An isoleucine on a helix near the C-terminus lies at the centre of this site on a type II toxin-antitoxin system RelE/ParE family toxin from Verrucomicrobiota. Around it are two strands, an N-terminal helix and a proline-rich tail. The binder is a 126-residue nanobody. All structures and binding outcomes here come from prediction; none has been measured.

Target sequence: MKIRVELDPQVREFVRALAPEPRKRLREGLRGLEQERGDLKQLEAELAGYVRLRVGGYRVITRFYAEHGHRVARCVFAEKRAVVYELFSEILHGPPGAE

Starting nanobody: QVQLQESGGGLVQAGGSLRLSCAASGGLFRYLDLAWFRQAPGKAREFAAGISAFGGTIDYEDSVKGRFTISRDNAKNTMYLQMNSLKPEDTAVYYCAADHMLRNRDRTLESGYSYWGKGTQVTVSS

In silico complex, binder last:
Amino acid sequence: MKIRVELDPQVREFVRALAPEPRKRLREGLRGLEQERGDLKQLEAELAGYVRLRVGGYRVITRFYAEHGHRVARCVFAEKRAVVYELFSEILHGPPGAE
Amino acid sequence: QVQLQESGGGLVQAGGSLRLSCAASGGLFRYLDLAWFRQAPGKAREFAAGISAFGGTIDYEDSVKGRFTISRDNAKNTMYLQMNSLKPEDTAVYYCAADHMLRNRDRTLESGYSYWGKGTQVTVSS
């Protein structure tokens, strides 16, 4: 069954900014999500409910859900392995504050 | 923790121009949706202009379209509002507002933003 893959604006811009070779690989990895293919791992703890796709040194944070009988893979955040989880956790759970 | 500080307000004659700045600190500016709101004397605080973190989405309230231009400079952690052809009805306290992308459900509503500056006064004399 084919899954509809949707890329949020940050993910589209991240992919577009890559050099041609890693950009091609990341696009191929994202296309593979249509068949739930790729190096996928369910995230835990504060990021539970998200799945990450690994492509080389990059990670794409994704949510899978069903909508009107169709499955959707919504890619919400992409970054390098070294920073992806810290940044995503801060974006979701650590709002900017004023004193 | 993100702190926002407006500057650039002042007194200007009708037809004039001002440029407001909003400097942000203590956070991940690149991932913030940003907006300007304004509150005229005796009125509720209202949306004026907004700019998304990614995707280049810009929204303006109808009364400022064509006269105001919102922009952001991520390298300087600063948002701007260029205000041209100012009218007396533009007199207000202008506030910058922010929230992280993915948390901001409606970029044109006050409730979509968690963080606010203290405001800067703009007064347009006739």

Numbering is sequential along each chain, without an antibody scheme. Initially, the binder's Tyr31, His100 and Met101 surround target Ile91, its Leu28 lies against Leu87 and Glu90, and its Phe54 covers the N-terminal helix. Each candidate mutates the reference, the best design so far, beginning with this one. Mutations are always in the binder, and contact partners in the target.

The first candidate is S52P + Y115G. Ser52 in CDR2 has no stable partner, while Tyr115 in CDR3 rests on Pro95. The pair is expected to help and enters the reference. Pro52 makes no lasting contact and Gly115 only grazes Gly97, but binder Val2 gains a backbone hydrogen bond with Pro96, Asp99 meets that proline, and His100 bonds to the Glu90 backbone. Removing the bulky ring may let the tail settle closer, although Pro52 could also contribute.

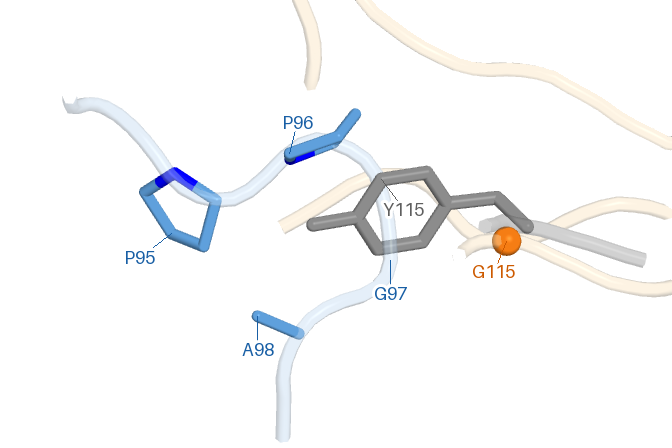
Y115G beside target Pro95, Pro96, Gly97 and Ala98, with the old side chain gray, the new one orange and target residues blue. Dashes in these pictures mark polar contacts in a single prediction; the description keeps to bonds found in a majority of the models.

R30F + D99L replaces Arg30 in CDR1, without a steady partner at this stage, and Asp99 in CDR3, which lies against Pro96. This is a poorer predicted binder. Neither new residue engages the target, and binder His100 loses Gly94, although Arg103 gains a bond to the Glu90 backbone. Either lost charge might matter.

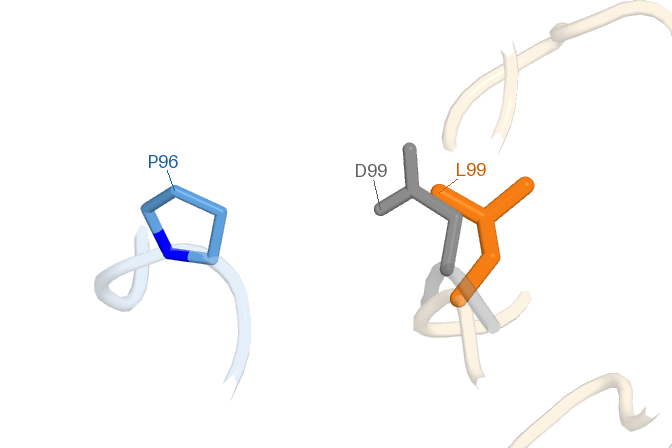
D99L near target Pro96.

L102S + S114D alters CDR3, where Leu102 contacts Val76 and Phe88 and Ser114 skims the tail. By the model, it is far less likely to bind, and no reliable complex emerges. A small polar serine probably covers the hydrophobic patch poorly, but the added aspartate may share the blame.

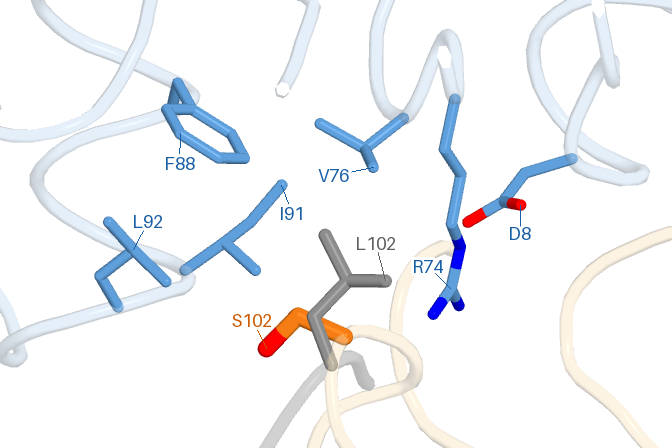
L102S with target Val76, Phe88, Ile91 and Leu92.

In T57R + H100Y, Thr57 of CDR2 has no regular partner, whereas His100 of CDR3 bonds to the backbone of Glu90 and Ile91 and also touches Gly94 and Pro96. The candidate is a better predicted binder and becomes the reference. Tyr100 hydrogen-bonds to Glu90 and lies against it and Ile91, plausibly suiting a surface that is part acidic, part hydrophobic. Arg57 finds no partner, though an indirect contribution remains possible.

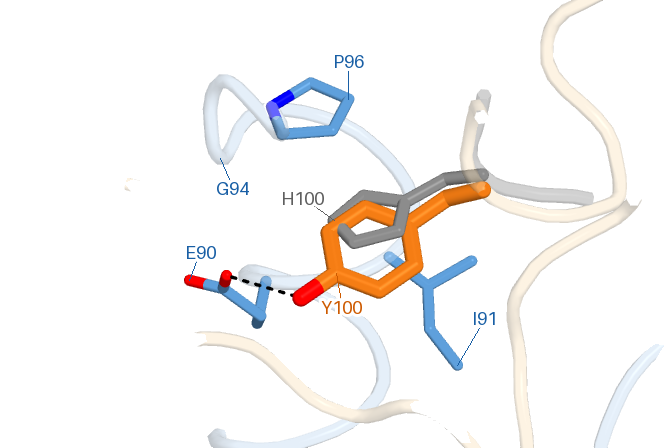
H100Y with target Glu90, Ile91, Gly94 and Pro96.

F54L + R103K changes Phe54 in CDR2, which covers Pro9, Gln10 and Glu13, and Arg103 in CDR3, which touches His93 and bonds to the backbone of Glu90, Ile91, Leu92 and Gly94. These mutations are expected to hurt greatly, and the binder's placement becomes uncertain. Lysine keeps the charge but lacks the branched guanidinium that can bridge carbonyls at a helix end; leucine also offers less surface than phenylalanine.

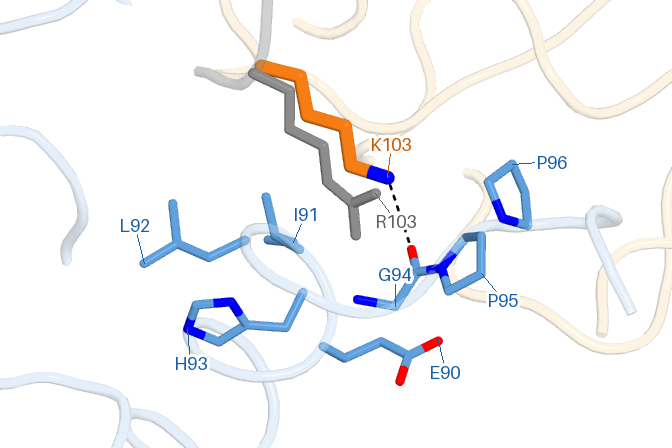
R103K beside the target stretch from Glu90 to Pro96.

R103I + S114D changes the same backbone-binding arginine, together with Ser114 at the fringe of Pro96 and Gly97. The result is a much poorer predicted binder with no dependable pose. Isoleucine's side chain cannot donate hydrogen bonds, a plausible cause, although Asp114 is again present.

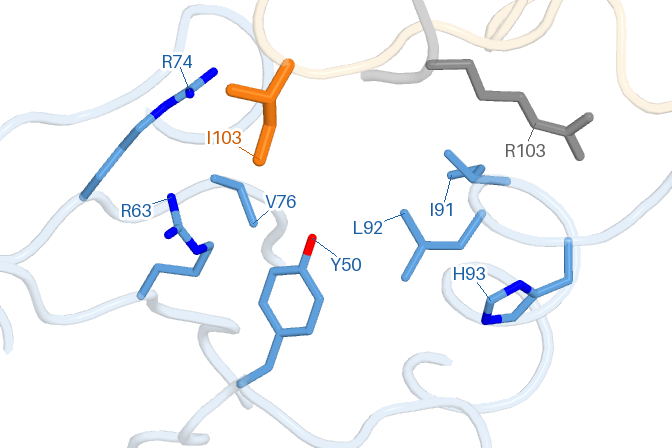
R103I laid onto the reference pose, near target Ile91, Leu92 and His93.

Y31M + Y100A replaces CDR1's Tyr31, which contacts Phe77 and Ile91, and Tyr100, the partner of Glu90 and Ile91. The model finds binding much less likely and settles on no clear arrangement. Losing both rings probably leaves Ile91 poorly enclosed.

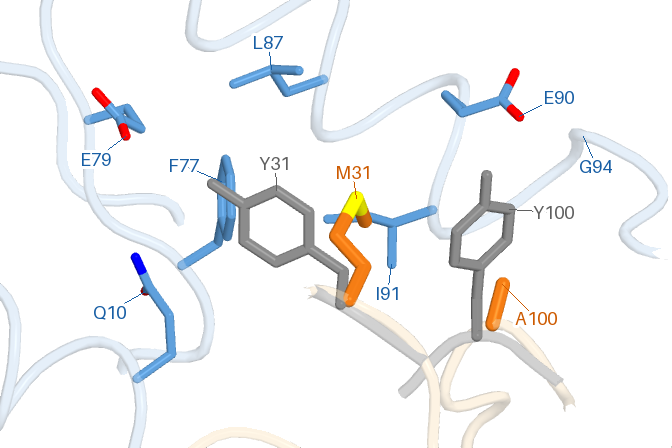
Y31M + Y100A laid onto the reference pose, around target Phe77, Glu90 and Ile91.

L32Q + Y100H mutates Leu32 in CDR1, which just brushes Pro96, and exchanges the Glu90-bonded tyrosine for the original histidine. A large loss in predicted binding follows. Gln32 bonds to the Pro96 backbone, while His100 touches Ile91 and Pro96 and bonds to the Pro95 backbone. These gains apparently cannot replace the lost bonds of Tyr100 to Glu90 and of binder Val2 to Pro96.

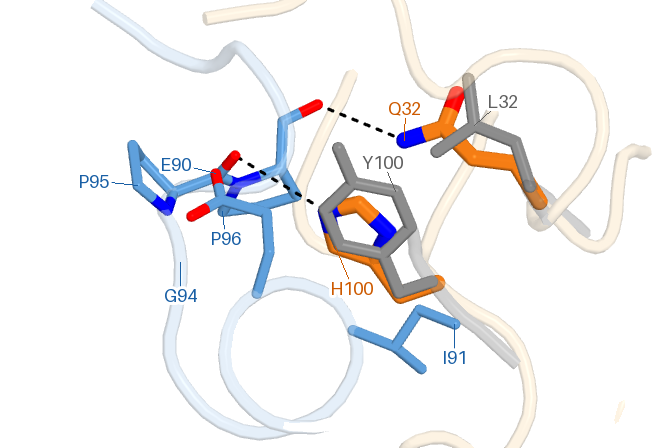
L32Q + Y100H with target Glu90, Ile91, Pro95 and Pro96.

Y31Q + R103L removes the ring against Phe77 and Ile91 and the arginine holding the helix end. This is expected to hurt severely, and no convincing complex forms. Each replacement seems mismatched: polar glutamine faces hydrophobic residues, and nonpolar leucine faces backbone carbonyls.

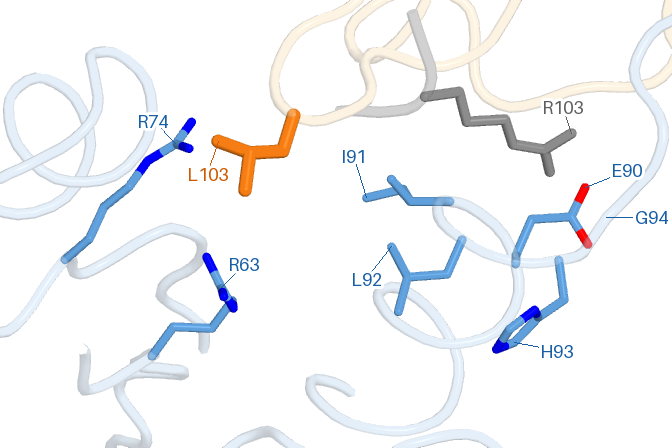
R103L laid onto the reference pose, beside target Glu90 through Gly94.

Y100G + L102V changes the CDR3 residues that contact Glu90 and Ile91, and Val76 and Phe88, respectively. It is a far poorer predicted binder, without a trustworthy pose. Glycine removes a side chain and may loosen the loop, while valine may not reach the hydrophobic patch.

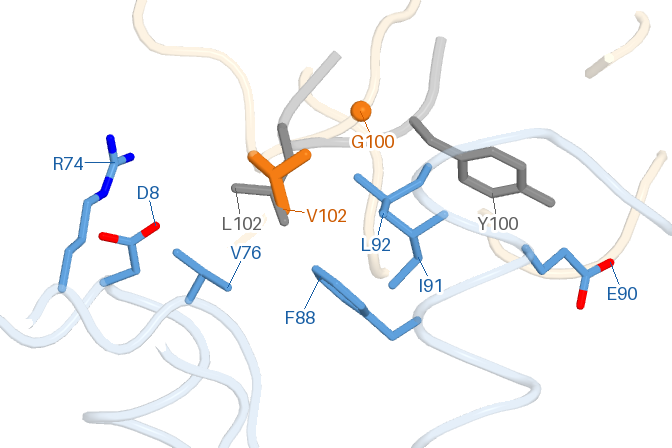
Y100G + L102V with target Val76, Phe88, Glu90 and Ile91.

L32R + D99S alters both sides of a contact with Pro96, which Leu32 touches lightly and Asp99 more fully. By the model, binding becomes far less likely, with the orientation unresolved. Such modest contacts hardly explain this; the changes might disturb the binder's own loops.

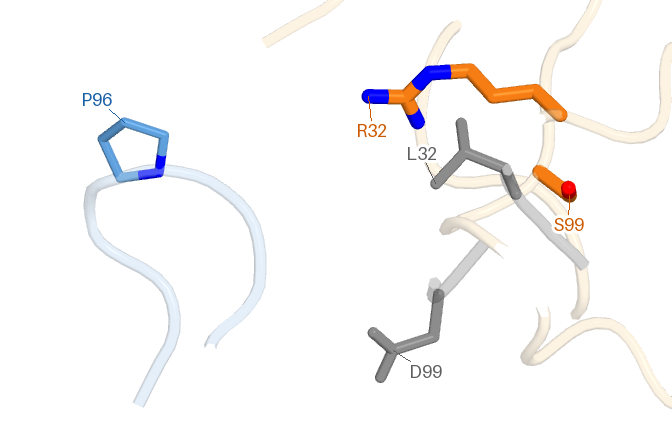
L32R + D99S near target Pro96.

L32R + Y100V again changes the leucine bordering Pro96, now with the tyrosine on Glu90 and Ile91. The combination is expected to hurt substantially. The pose shifts, Arg32 has no stable partner, and Val100 retains only Ile91. Binder Val2 releases Pro96 and Arg103 loses its bond to Ile91, suggesting that these contacts depend on precise seating.

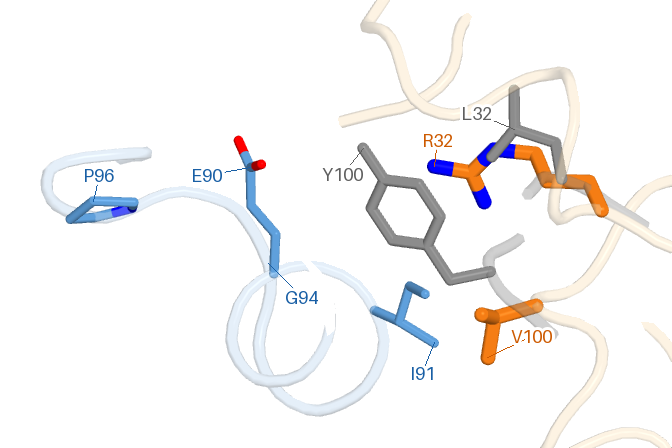
L32R + Y100V with target Glu90, Ile91 and Pro96.

F54L + R105H changes the ring over Pro9, Gln10 and Glu13, plus a CDR3 arginine without a consistent partner. This candidate is a much poorer predicted binder. Leu54 reaches only Gln10, and His105 remains unengaged. Reduced coverage of the helix is the likelier cause, though an indirect role for Arg105 is not excluded.

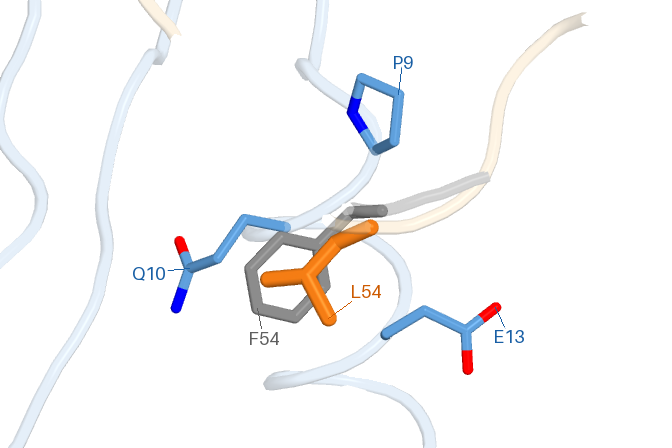
F54L against target Pro9, Gln10 and Glu13.

R30E + Y100W replaces Arg30, by now salt-bridged to Glu13, and Tyr100, bonded to Glu90. The model makes it considerably less likely to bind. Trp100 spreads across Glu90, Ile91 and the tail, with backbone hydrogen bonds, but Glu30 sits near the like-charged Glu79, and binder Leu28 loses Glu90. The charge reversal may outweigh the broader contact, so tryptophan cannot be judged alone.

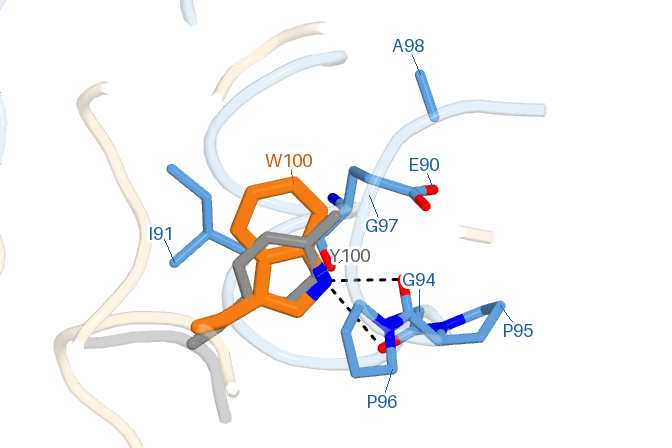
Y100W with target Glu90, Ile91 and the tail from Gly94 to Ala98.

Y31V + A98F mutates the tyrosine on Phe77 and Ile91 and a CDR3 alanine that scarcely reaches Pro96. The pair is expected to hurt badly and yields no credible pose. Valine may leave a gap, while phenylalanine may crowd the loop's base.

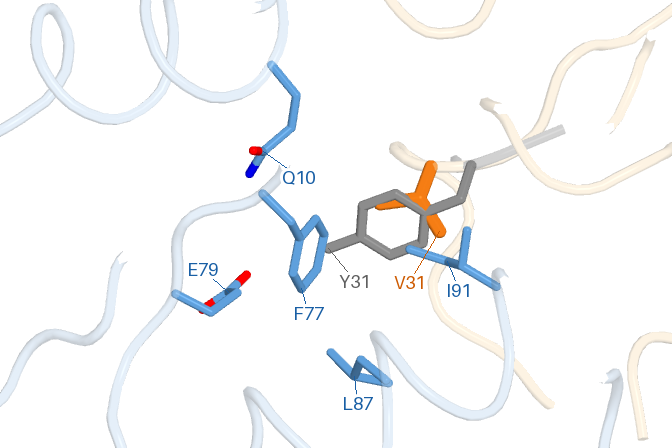
Y31V near target Phe77, Glu79, Leu87 and Ile91.

F54Q + R103N changes the residues holding the N-terminal helix and the backbone around Leu92. It gives a far poorer predicted binder. Gln54 keeps Pro9 and Gln10 but not Glu13, and Asn103 has no lasting contact, probably because it is too short. A new bond from binder Tyr31 to Glu79 does not compensate.

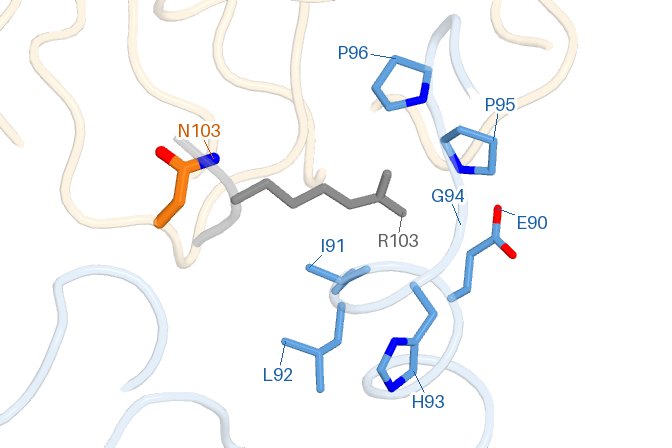
R103N beside target Glu90 through Pro96.

D99E + S114T modifies Asp99, against Pro96, and Ser114, in marginal contact with Pro96 and Gly97. By the model this candidate is more likely to bind, and it becomes the reference. Glu99 preserves the charge and the proline contact. Thr114 hydrogen-bonds to the Gly97 backbone, including through its own main chain, and binder Arg103 gains packing on Leu92. Threonine's branching may steady this segment, although the two mutations are not tested separately.

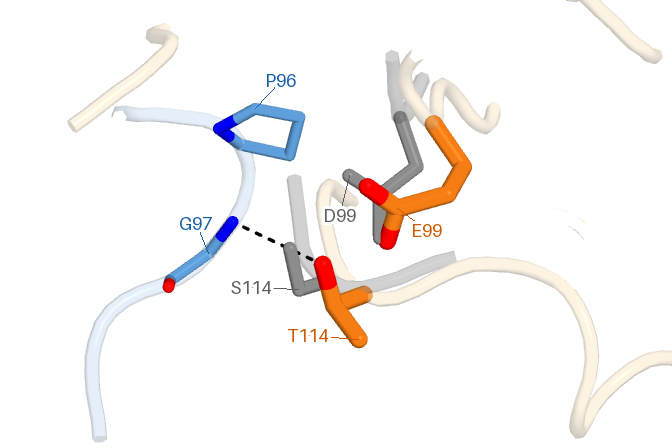
D99E + S114T with target Pro96 and Gly97.

Y100M + G115Q replaces Tyr100, now touching Glu90, Ile91 and Pro96, and Gly115, which grazes the tail. The change is expected to hurt. Met100 keeps Ile91 and Pro96 but loses Glu90. Gln115 lies against Pro96 and Gly97, while binder Glu99 loses Pro96. The missing hydroxyl or renewed bulk beside the tail could be responsible.

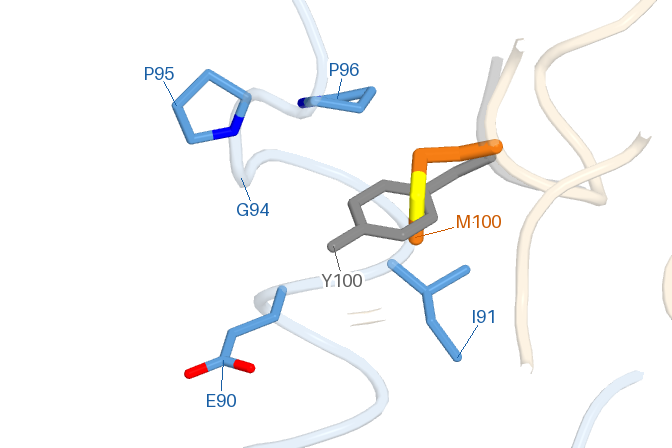
Y100M with target Glu90, Ile91 and Pro96.

The best design overall carries S52P + T57R + D99E + H100Y + S114T + Y115G. It is a far better predicted binder than the start, with a confidently modelled interface.

Final nanobody: QVQLQESGGGLVQAGGSLRLSCAASGGLFRYLDLAWFRQAPGKAREFAAGIPAFGGRIDYEDSVKGRFTISRDNAKNTMYLQMNSLKPEDTAVYYCAAEYMLRNRDRTLESGYTGWGKGTQVTVSS

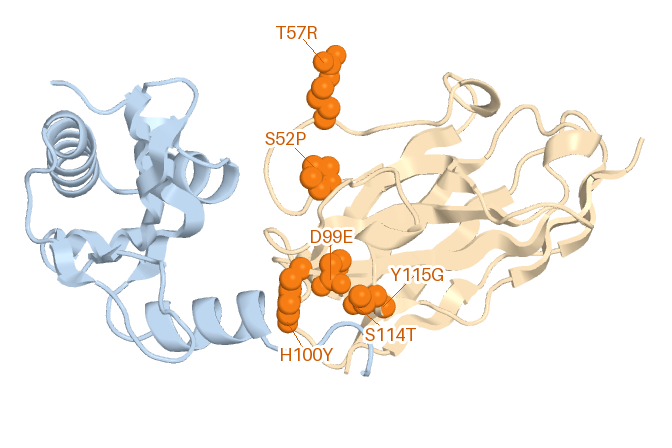
The final complex, with the target pale blue, the binder pale orange and side chains that differ from the start as orange spheres.

Because mutations come in pairs, individual preferences remain inferences. The predictions favor enclosing target Ile91 with binder Tyr31, Met101 and Tyr100, the last also bonding to Glu90. They favor an aromatic ring at binder position 54 over the N-terminal helix, leucine at 102 against Val76, and arginine at 103 for the backbone around Leu92 and Gly94. Along the tail, they favor an acidic residue at binder position 99, threonine at 114 and glycine at 115, with Val2 bonding to target Pro96. They disfavor shrinking the central side chains, replacing Arg103 even with lysine, putting polar residues at 32 or aspartate at 114, and placing a negative charge at 30, near the target's Glu13 and Glu79.